# Changing an antibody against a small zinc finger protein

The target is a small CPxCG-related zinc finger protein from Acrocarpospora, possibly a single domain of it.

Target sequence: MAYADWLAIYDRSYEDPPSTNIAECPDCGARELRLAFVQDTWNPERGVPRFWCGSCLTGIFFCGFTMPENATVVSAAEIPNFRIISPDD

The starting design is an antibody Fv: VH: EVKLVESGGGLVKPGGSLKLSCAASGFTLLGYLLSWVRQTADKRLEWVASIMLRSPLQYSGSVKGRFTISRDIARNILYLQMSSLRSEDTAMYYCARLVLFANIPNYWGQGTLVTVSA VL: DVVVTQTPLSLPVSLGDQASISCRSSQSLYEDNDFNMLEWYLQKPGQSPKLLIYKASNRASGVPDRFSGSGSGTDFTLKISRVEAEDLGVYYCFQLFHSPFTFGGGTKLEIK

Predicted starting complex, target first:
């Protein structure tokens, strides 16, 4: 599995959310990828993106960003713990 | 070997514009938190802007609306387009590759000086 | 914005002393996957800043064992067990969890 594959899918998912539904997890192949944001408590325009596979619980983490207008916003409790892939995995 | 080399600094009058470049070698830009950080004469450091993916672009409040971070992946160059410059923008501008999650070394260039003076 | 406050602003030491620098963040830097998004840098005169510690407690490659980082959430500490001449300069903490990312004001480590 390559960090670059995860980034490419994330980039498409961010720009075109319906594409997330048909994308396959780079690790396990399941069509279970999810993109959601945990909104900052002090600035509602910002949130931390989470991008993971609901099947194998692997994903990537980013620092907080200004959220896109069509962001799916959830509480942190709605996001499962998942193993974070980094550039050197 | 990883290198970051900034260029394009100089003397400019208030209200003017300047475009900084950061030539990167030894790695490709995509997937890293590429940043501009500036240091004023009093040695304070201020993060200016970052780009990791196509969007969102991130800016400090002091430069938002006036500066634009961008990159050319094919040429492996990071840019900072500065406009509406003010005297408080006077600083040494560093290009940096910042570490997020991995035991990957961060890298900083040696900086390029921008002086905004009447 | 998340404010990061360093203390002290100046830290005079004798060579061989221990040194301790504090960094406090106005918001938690703890990420739910069990790490803190705080870094420590050293800037020597005439040089660009160099990373010492990432994720609050991990030494960057090539950084001597005498440097250690600790803390979680909002309170962080950098310790130098035996200060050497090459350690003199200005230390900065830096949070990169919440944009806009912010540096502390710096701590100058200098000879008494």
């Amino acid at each position: 599995m390559a960090y670059a594959d995860w980034l490419a899918i994330y980039d498409r998912s961010y720009e075109d959310p319906p594409s997330t539904n048909i994308a396959e997890c780079p690790d396990c192949g399941a069509r279970e990828l999810r993109l959601a944001f945990v909104q900052d408590t002090w600035n509602p325009e910002r949130g931390v993106p989470r991008f993971w596979c609901g099947s194998c619980l692997t994903g990537i983490f980013f620092c907080g960003f200004t959220m896109p207008e069509n962001a799916t916003v959830v509480s942190a409790a709605e996001i499962p713990n998942f193993r974070i892939i980094s550039p050197d995995d | 070997e990883v290198k970051l080399v900034e260029s394009g600094g100089g003397l400019v009058k208030p209200g003017g514009s300047l475009k900084l470049s950061c030539a990167a070698s030894g790695f490709t830009l995509l997937g890293y938190l590429l940043s501009w950080v500036r240091q004023t004469a009093d040695k304070r450091l201020e993060w200016v802007a970052s780009i990791m993916l196509r969007s969102p672009l991130q800016y400090s409040g002091s430069v938002k609306g006036r500066f634009t971070i961008s990159r050319d992946i094919a040429r492996n160059i990071l840019y900072l387009q500065m406009s509406s410059l003010r005297s408080e923008d006077t600083a040494m501008y560093y290009c940096a590759r910042l570490v997020l999650f991995a035991n990957i070394p961060n890298y900083w260039g040696q900086g390029t000086l921008v002086t905004v003076s009447a | 914005d998340v404010v990061v406050t360093q203390t002290p602003l100046s830290l005079p030491v004798s060579l061989g002393d221990q040194a301790s620098i504090s960094c406090r963040s106005s918001q938690s830097l703890y990420e739910d996957n069990d790490f803190n998004m705080l870094e420590w840098y050293l800037q020597k005169p005439g040089q660009s800043p160099k990373l010492l510690i990432y994720k609050a407690s991990n030494r960057a490659s090539g950084v001597p064992d005498r440097f250690s980082g600790s803390g979680s959430g909002t309170d962080f500490t950098l310790k130098i067990s035996r200060v050497e001449a090459e350690d003199l300069g200005v230390y900065y903490c830096f949070q990169l969890f919440h944009s806009p990312f912010t540096f502390g004001g710096g701590t100058k480590l200098e000879i008494k």

Its position on the target cannot be predicted with confidence. All structures and binding effects here come from computation, not measurement. Numbering runs sequentially along each chain. Binder residues are labelled heavy-chain or light-chain, and all others belong to the target. Each design is compared with the parent, the best design so far.

1. Heavy-chain CDR-H3 takes F to G at position 101 and A to P at position 102; neither old residue has reliable contacts. The predicted complex seems about as tightly bound, so the parent stays. The glycine grazes target F61 and the proline rests against I84, apparently too little to help.

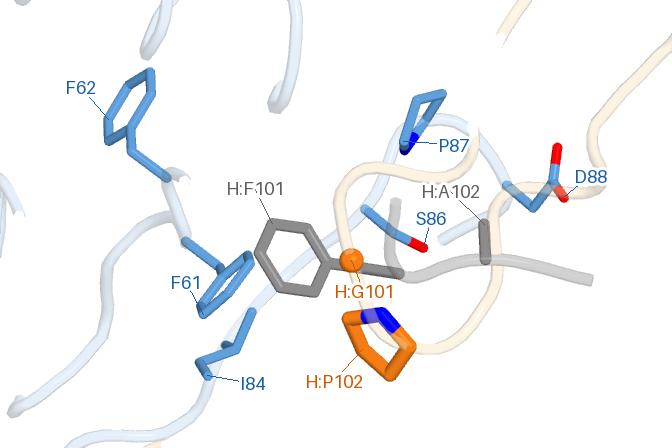
Heavy-chain F to G at 101 and A to P at 102 near target F61 and I84, with old side chains gray, new ones orange and target residues blue. In every panel, a dashed line is a polar contact in that particular model; the discussion ignores those that don't recur across predictions.

2. Light-chain CDR-L3 takes H to L at position 98, where the histidine has no established partners. The binder is predicted to rank far above the parent, and replaces it. The leucine lies against target D40, R46 and G64. A nonpolar side chain probably suits this spot because it can cover the backbone and the carbon portions of charged residues without needing hydrogen bonds of its own.

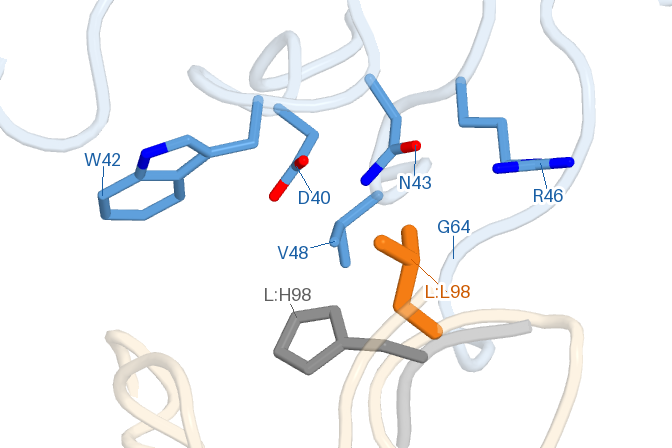
Light-chain H to L at 98, with target D40, R46 and G64.

3. The light chain takes E to D at position 31 and L to F at position 98. The glutamate forms a salt bridge with target R50 and touches F61; the leucine meets D40, R46 and G64. The pair is predicted to disfavor complex formation and is dropped. All those contacts survive, and the phenylalanine adds V48, so contacts alone do not explain the decline.

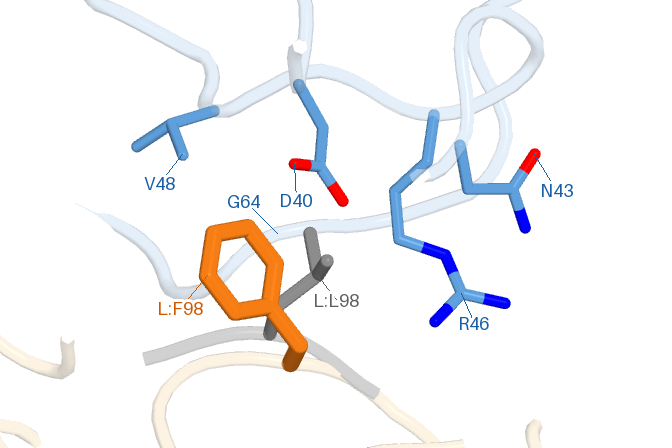
Light-chain L to F at 98, with target D40, R46, V48 and G64.

4. The heavy chain takes Q to M at position 58 and I to K at 104, which touch target F65 and P87 respectively. The light chain takes Q to W at 27, which hydrogen-bonds to D40 and leans on W42, and F to S at 101, which touches C63. With these changes we expect much looser binding, and keep the parent. The binder can no longer be placed reliably. Losing a hydrogen bond and two hydrophobic side chains could each contribute.

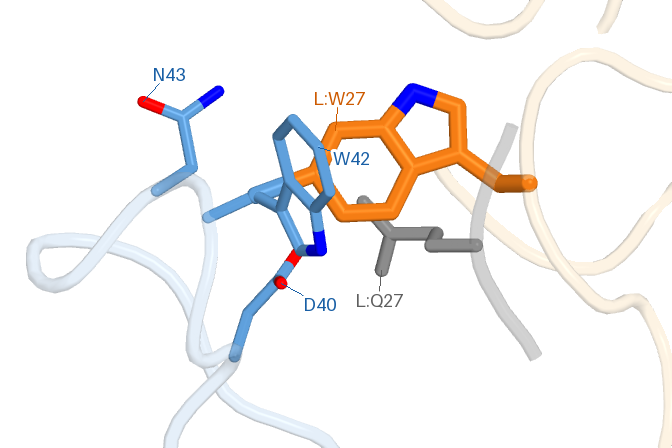
Light-chain Q to W at 27, with target D40, W42 and N43.

5. Next come heavy-chain I to L at position 104, beside target P87, and light-chain Q to L at position 27, the partner of D40 and W42. The target is predicted to find this a much looser partner, so both are discarded. The binding position is again uncertain. Like tryptophan, leucine lacks glutamine's amide for bonding to D40, a plausible cause, although heavy-chain 104 changes in both designs too.

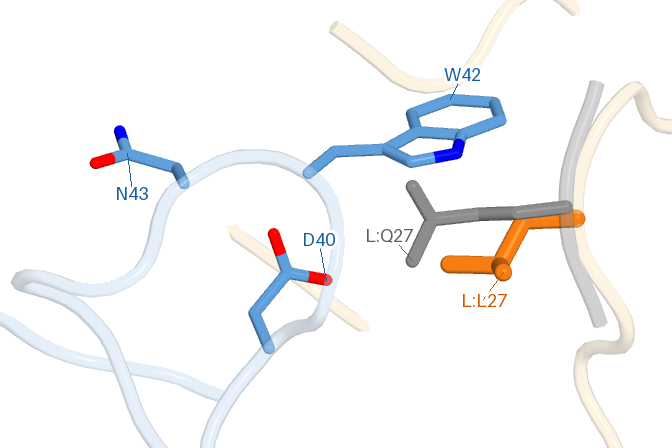
Light-chain Q to L at 27, with target D40, W42 and N43.

6. The heavy chain takes P to L at position 56, which contacts target Y14, F65 and T66. The light chain takes L to R at position 98, against D40, R46 and G64. The binder is expected to bind far less tightly, and the parent stays. No dependable placement emerges. The arginine may be repelled by target R46 despite the nearby D40, but the proline change could also be responsible.

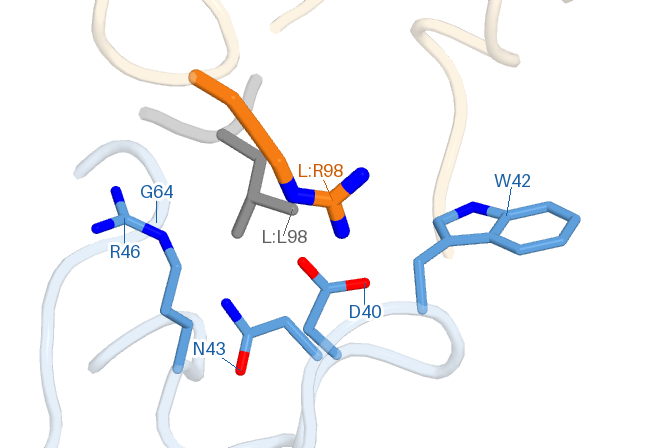
Light-chain L to R at 98, with target D40, R46 and G64.

7. The heavy chain takes M to L at position 52 (touching target F62 and F65), Q to L at 58 (F65) and L to R at 100 (C63). Light-chain L to F at 98 (D40, R46, G64) joins them. The modelled complex seems about as tightly bound, and the parent is retained. Heavy-chain L52 loses F65, while L58 keeps it. Heavy-chain R100 hydrogen-bonds to the F61 backbone and touches F62 and C63. Light-chain F98 adds V48, and light-chain Q27 bonds to R46. Gains and losses may cancel.

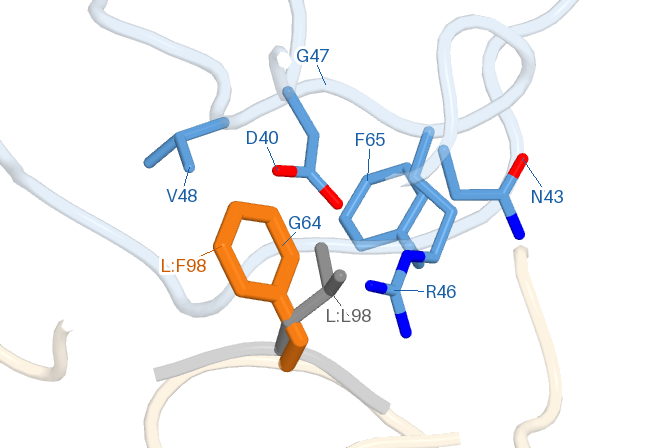
Light-chain L to F at 98, with target D40, R46, V48 and G64.

8. The heavy chain takes L to G at position 33 (grazing target C63) and P to A at 56 (touching Y14, F65, T66). The light chain takes F to L at both 35 (F61, I84) and 101 (C63). The binder is predicted to rank far below the parent and is set aside. Both light-chain leucines keep their partners, but neither new heavy-chain residue holds a consistent contact. Shrinking four side chains probably leaves this hydrophobic surface poorly covered.

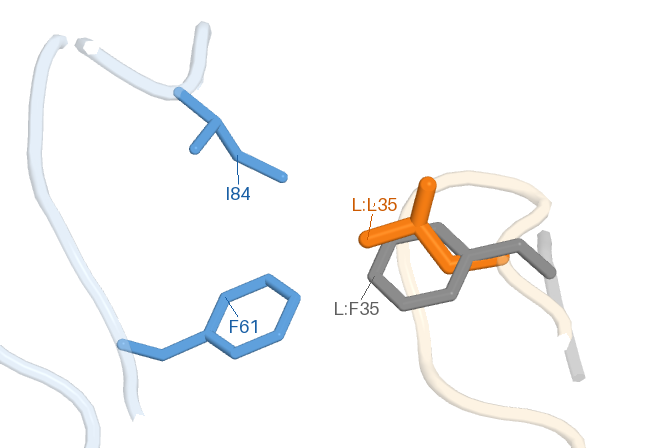
Light-chain F to L at 35, with target F61 and I84.

9. The heavy chain takes S to G at position 55 (hydrogen-bonded to target E15) and L to M at 100 (touching C63). The light chain takes F to I at 35 (F61, I84) and L to G at 96 (grazing C63). The set is predicted to strongly disfavor complex formation and is dropped. Heavy-chain G55 only skims D11 and Y14, heavy-chain M100 skims F62 and C63, and light-chain G96 still grazes C63. Light-chain I35 and heavy-chain F101 both lose I84. Several weakened contacts probably add up.

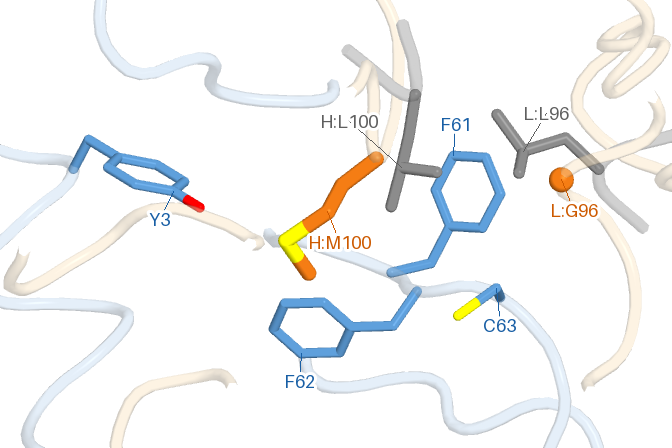
Heavy-chain L to M at 100 and light-chain L to G at 96, with target F61, F62 and C63.

10. Both chains change at position 99: heavy-chain V to Q and light-chain S to A. The valine has no lasting contact. The serine hydrogen-bonds through its backbone to target R46 and G64, and through its hydroxyl to the G64 backbone. We expect tighter binding, and this becomes the parent. Alanine keeps both backbone bonds, so the hydroxyl appears dispensable. The glutamine stays off the target. Heavy-chain N103 gains a hydrogen bond to S86, while heavy-chain F101 leaves F61 and light-chain N33 leaves I84. The benefit may be indirect.

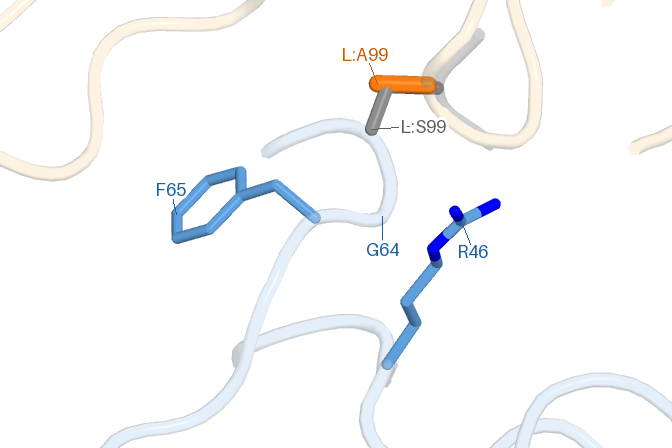
Light-chain S to A at 99, with target R46, G64 and F65.

11. The heavy chain takes R to K at position 54 (salt-bridged to target D11). The light chain takes L to H at 98 (touching D40, R46, G64), A to Q at 99 (backbone-bonded to R46 and G64) and F to I at 101 (touching C63). The target is predicted to find this a far looser partner, so the parent stays. The binder has no clear position. Restoring the histidine undoes the gain-making change of design 2 and is the leading suspect.

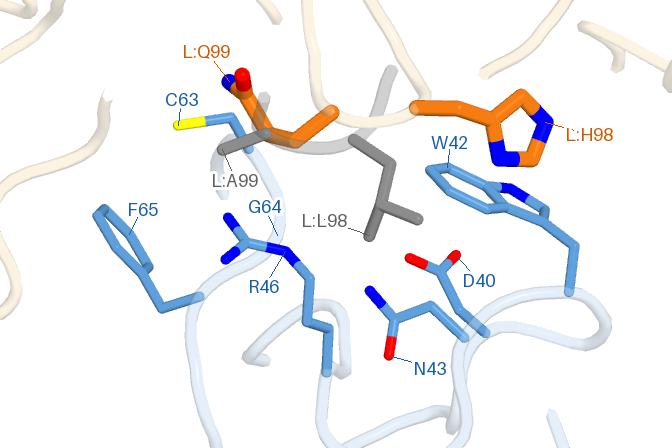
Light-chain L to H at 98 and A to Q at 99, with target D40, R46 and G64.

12. The heavy chain takes P to I at position 56 (touching target Y14, F65), Q to V at 58 (F65) and F to Y at 101 (Y3, I84, S86, P87). The light chain takes L to Q at 98 (D40, R46, G64). The binder is expected to bind much less tightly and is not kept. Its placement is uncertain. A polar residue at light-chain 98 again accompanies that result, though the other changes may contribute.

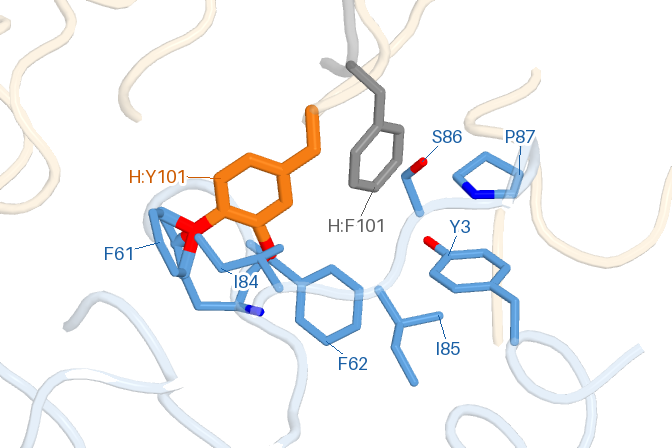
Heavy-chain F to Y at 101, with target Y3, I84, S86 and P87.

13. The heavy chain takes G to E at position 31, whose backbone hydrogen-bonds to target Y3. The light chain takes D to E at 34, which touches F61. The modelled complex seems more loosely bound, and the parent stays. Heavy-chain E31 trades the Y3 bond for contact with L7, light-chain E34 drifts from the target, and heavy-chain I104 loses D88. Heavy-chain F101 and light-chain N33 regain F61 and I84 respectively, apparently without compensating.

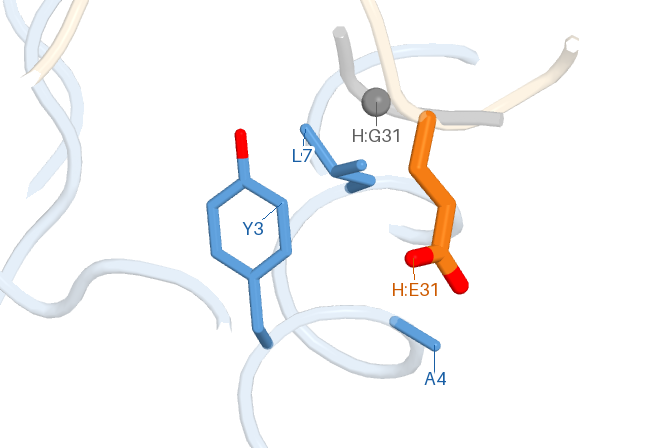
Heavy-chain G to E at 31, with target Y3, A4 and L7.

14. Heavy-chain G to L at position 31 comes alone, at the glycine bonded to target Y3. The binder is predicted to rank below the parent, so glycine remains. Leucine touches A4 but loses the Y3 bond, while heavy-chain L53 loses Y10 and heavy-chain I104 loses D88. With both a charged and a nonpolar replacement faring worse, there is probably little room for bulk beside this helix.

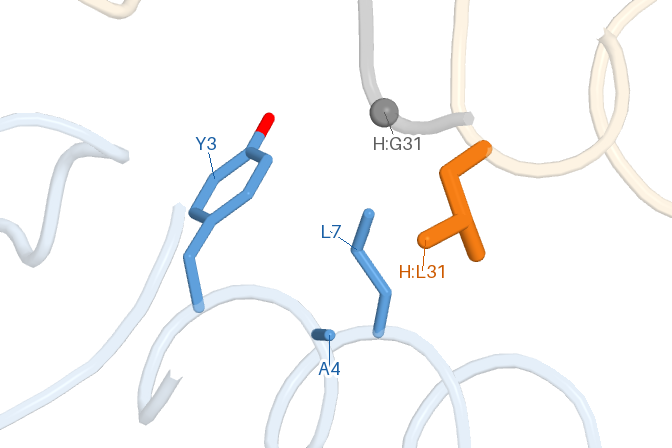
Heavy-chain G to L at 31, with target Y3, A4 and L7.

15. Heavy-chain CDR-H2 takes L to T at position 53 (touching target L7, Y10, D11) and S to V at 55 (touching Y14, hydrogen-bonded to E15). The pair is predicted to favor complex formation and is carried forward. Threonine keeps L7 and Y10 and hydrogen-bonds to D11; valine lies across D11, Y14 and E15. Heavy-chain R54 moves its salt bridge from D11 to E15 and bonds to D11 through its backbone. Heavy-chain Y32 gains a bond to D88, while heavy-chain F101 loses Y3. The loop probably matches the helix's mix of acidic and nonpolar residues better.

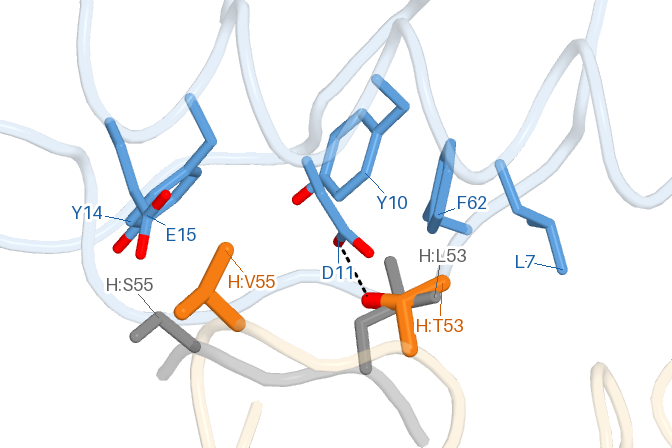
Heavy-chain L to T at 53 and S to V at 55, with target Y10, D11, Y14 and E15.

16. The heavy chain takes P to V at position 56 (touching target Y14, F65) and Q to A at 58 (F65). The light chain takes D to I at 32 (salt-bridged to R50, touching A76) and L to S at 96 (C63). We expect tighter binding, and all four are kept. Valine nestles among Y10, F62 and F65, and alanine retains F65. Isoleucine rests against R50 and A76, while serine only brushes C63. Heavy-chain L30, M52 and T53 gain contact with A4, L7 and D11 respectively, and a few other contacts lapse. A closer fit among the aromatic rings may help, though no change is tested alone.

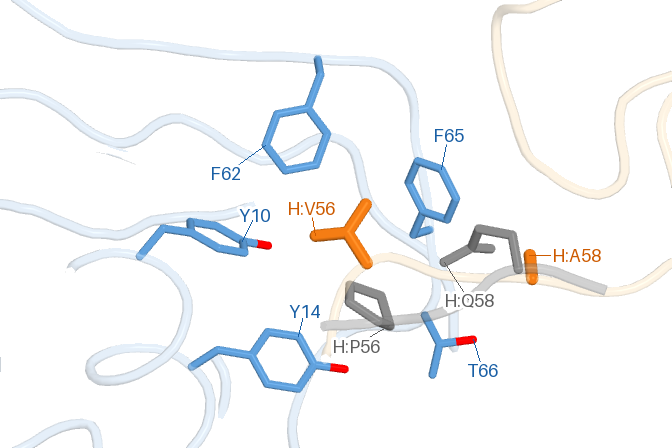
Heavy-chain P to V at 56 and Q to A at 58, with target Y10, F62 and F65.

Design 16 is the best overall, with a confidently modelled interface and predicted binding far better than the start.

Final sequence: VH: EVKLVESGGGLVKPGGSLKLSCAASGFTLLGYLLSWVRQTADKRLEWVASIMTRVVLAYSGSVKGRFTISRDIARNILYLQMSSLRSEDTAMYYCARLQLFANIPNYWGQGTLVTVSA VL: DVVVTQTPLSLPVSLGDQASISCRSSQSLYEINDFNMLEWYLQKPGQSPKLLIYKASNRASGVPDRFSGSGSGTDFTLKISRVEAEDLGVYYCFQSFLAPFTFGGGTKLEIK

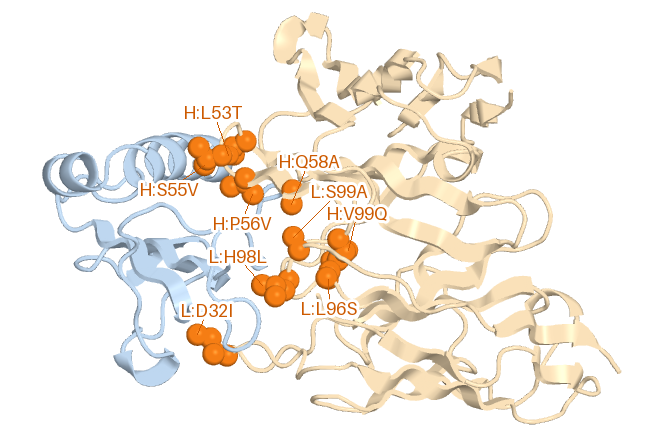
The final complex, with the target pale blue, the binder pale orange and side chains that differ from the start as orange spheres.

The predictions favor a binder that covers the target's F61 to F65 loop and grips the surfaces around it. The clearest preference is leucine at light-chain 98, against D40, R46 and G64. Light-chain F97 and A99 hydrogen-bond to G64 through their backbones. Phenylalanines at light-chain 35 and 101 and heavy-chain 101 cover the loop's hydrophobic residues.

Along the target's L7 to E15 helix, the favored arrangement is heavy-chain T53 bonding to D11, heavy-chain R54 bridging D11 and E15, and compact valines at heavy-chain 55 and 56 against the aromatic rings. At the edges, light-chain Q27 bonds to D40, light-chain E31 pairs with R50, and heavy-chain Y32 and I104 meet P87 and D88.

The predictions argue against bulk at heavy-chain 31 and histidine at light-chain 98. More tentatively, since these changes come only in combinations, they discourage other polar residues at light-chain 98, replacing light-chain Q27 or heavy-chain I104, and shrinking the two light-chain phenylalanines at 35 and 101.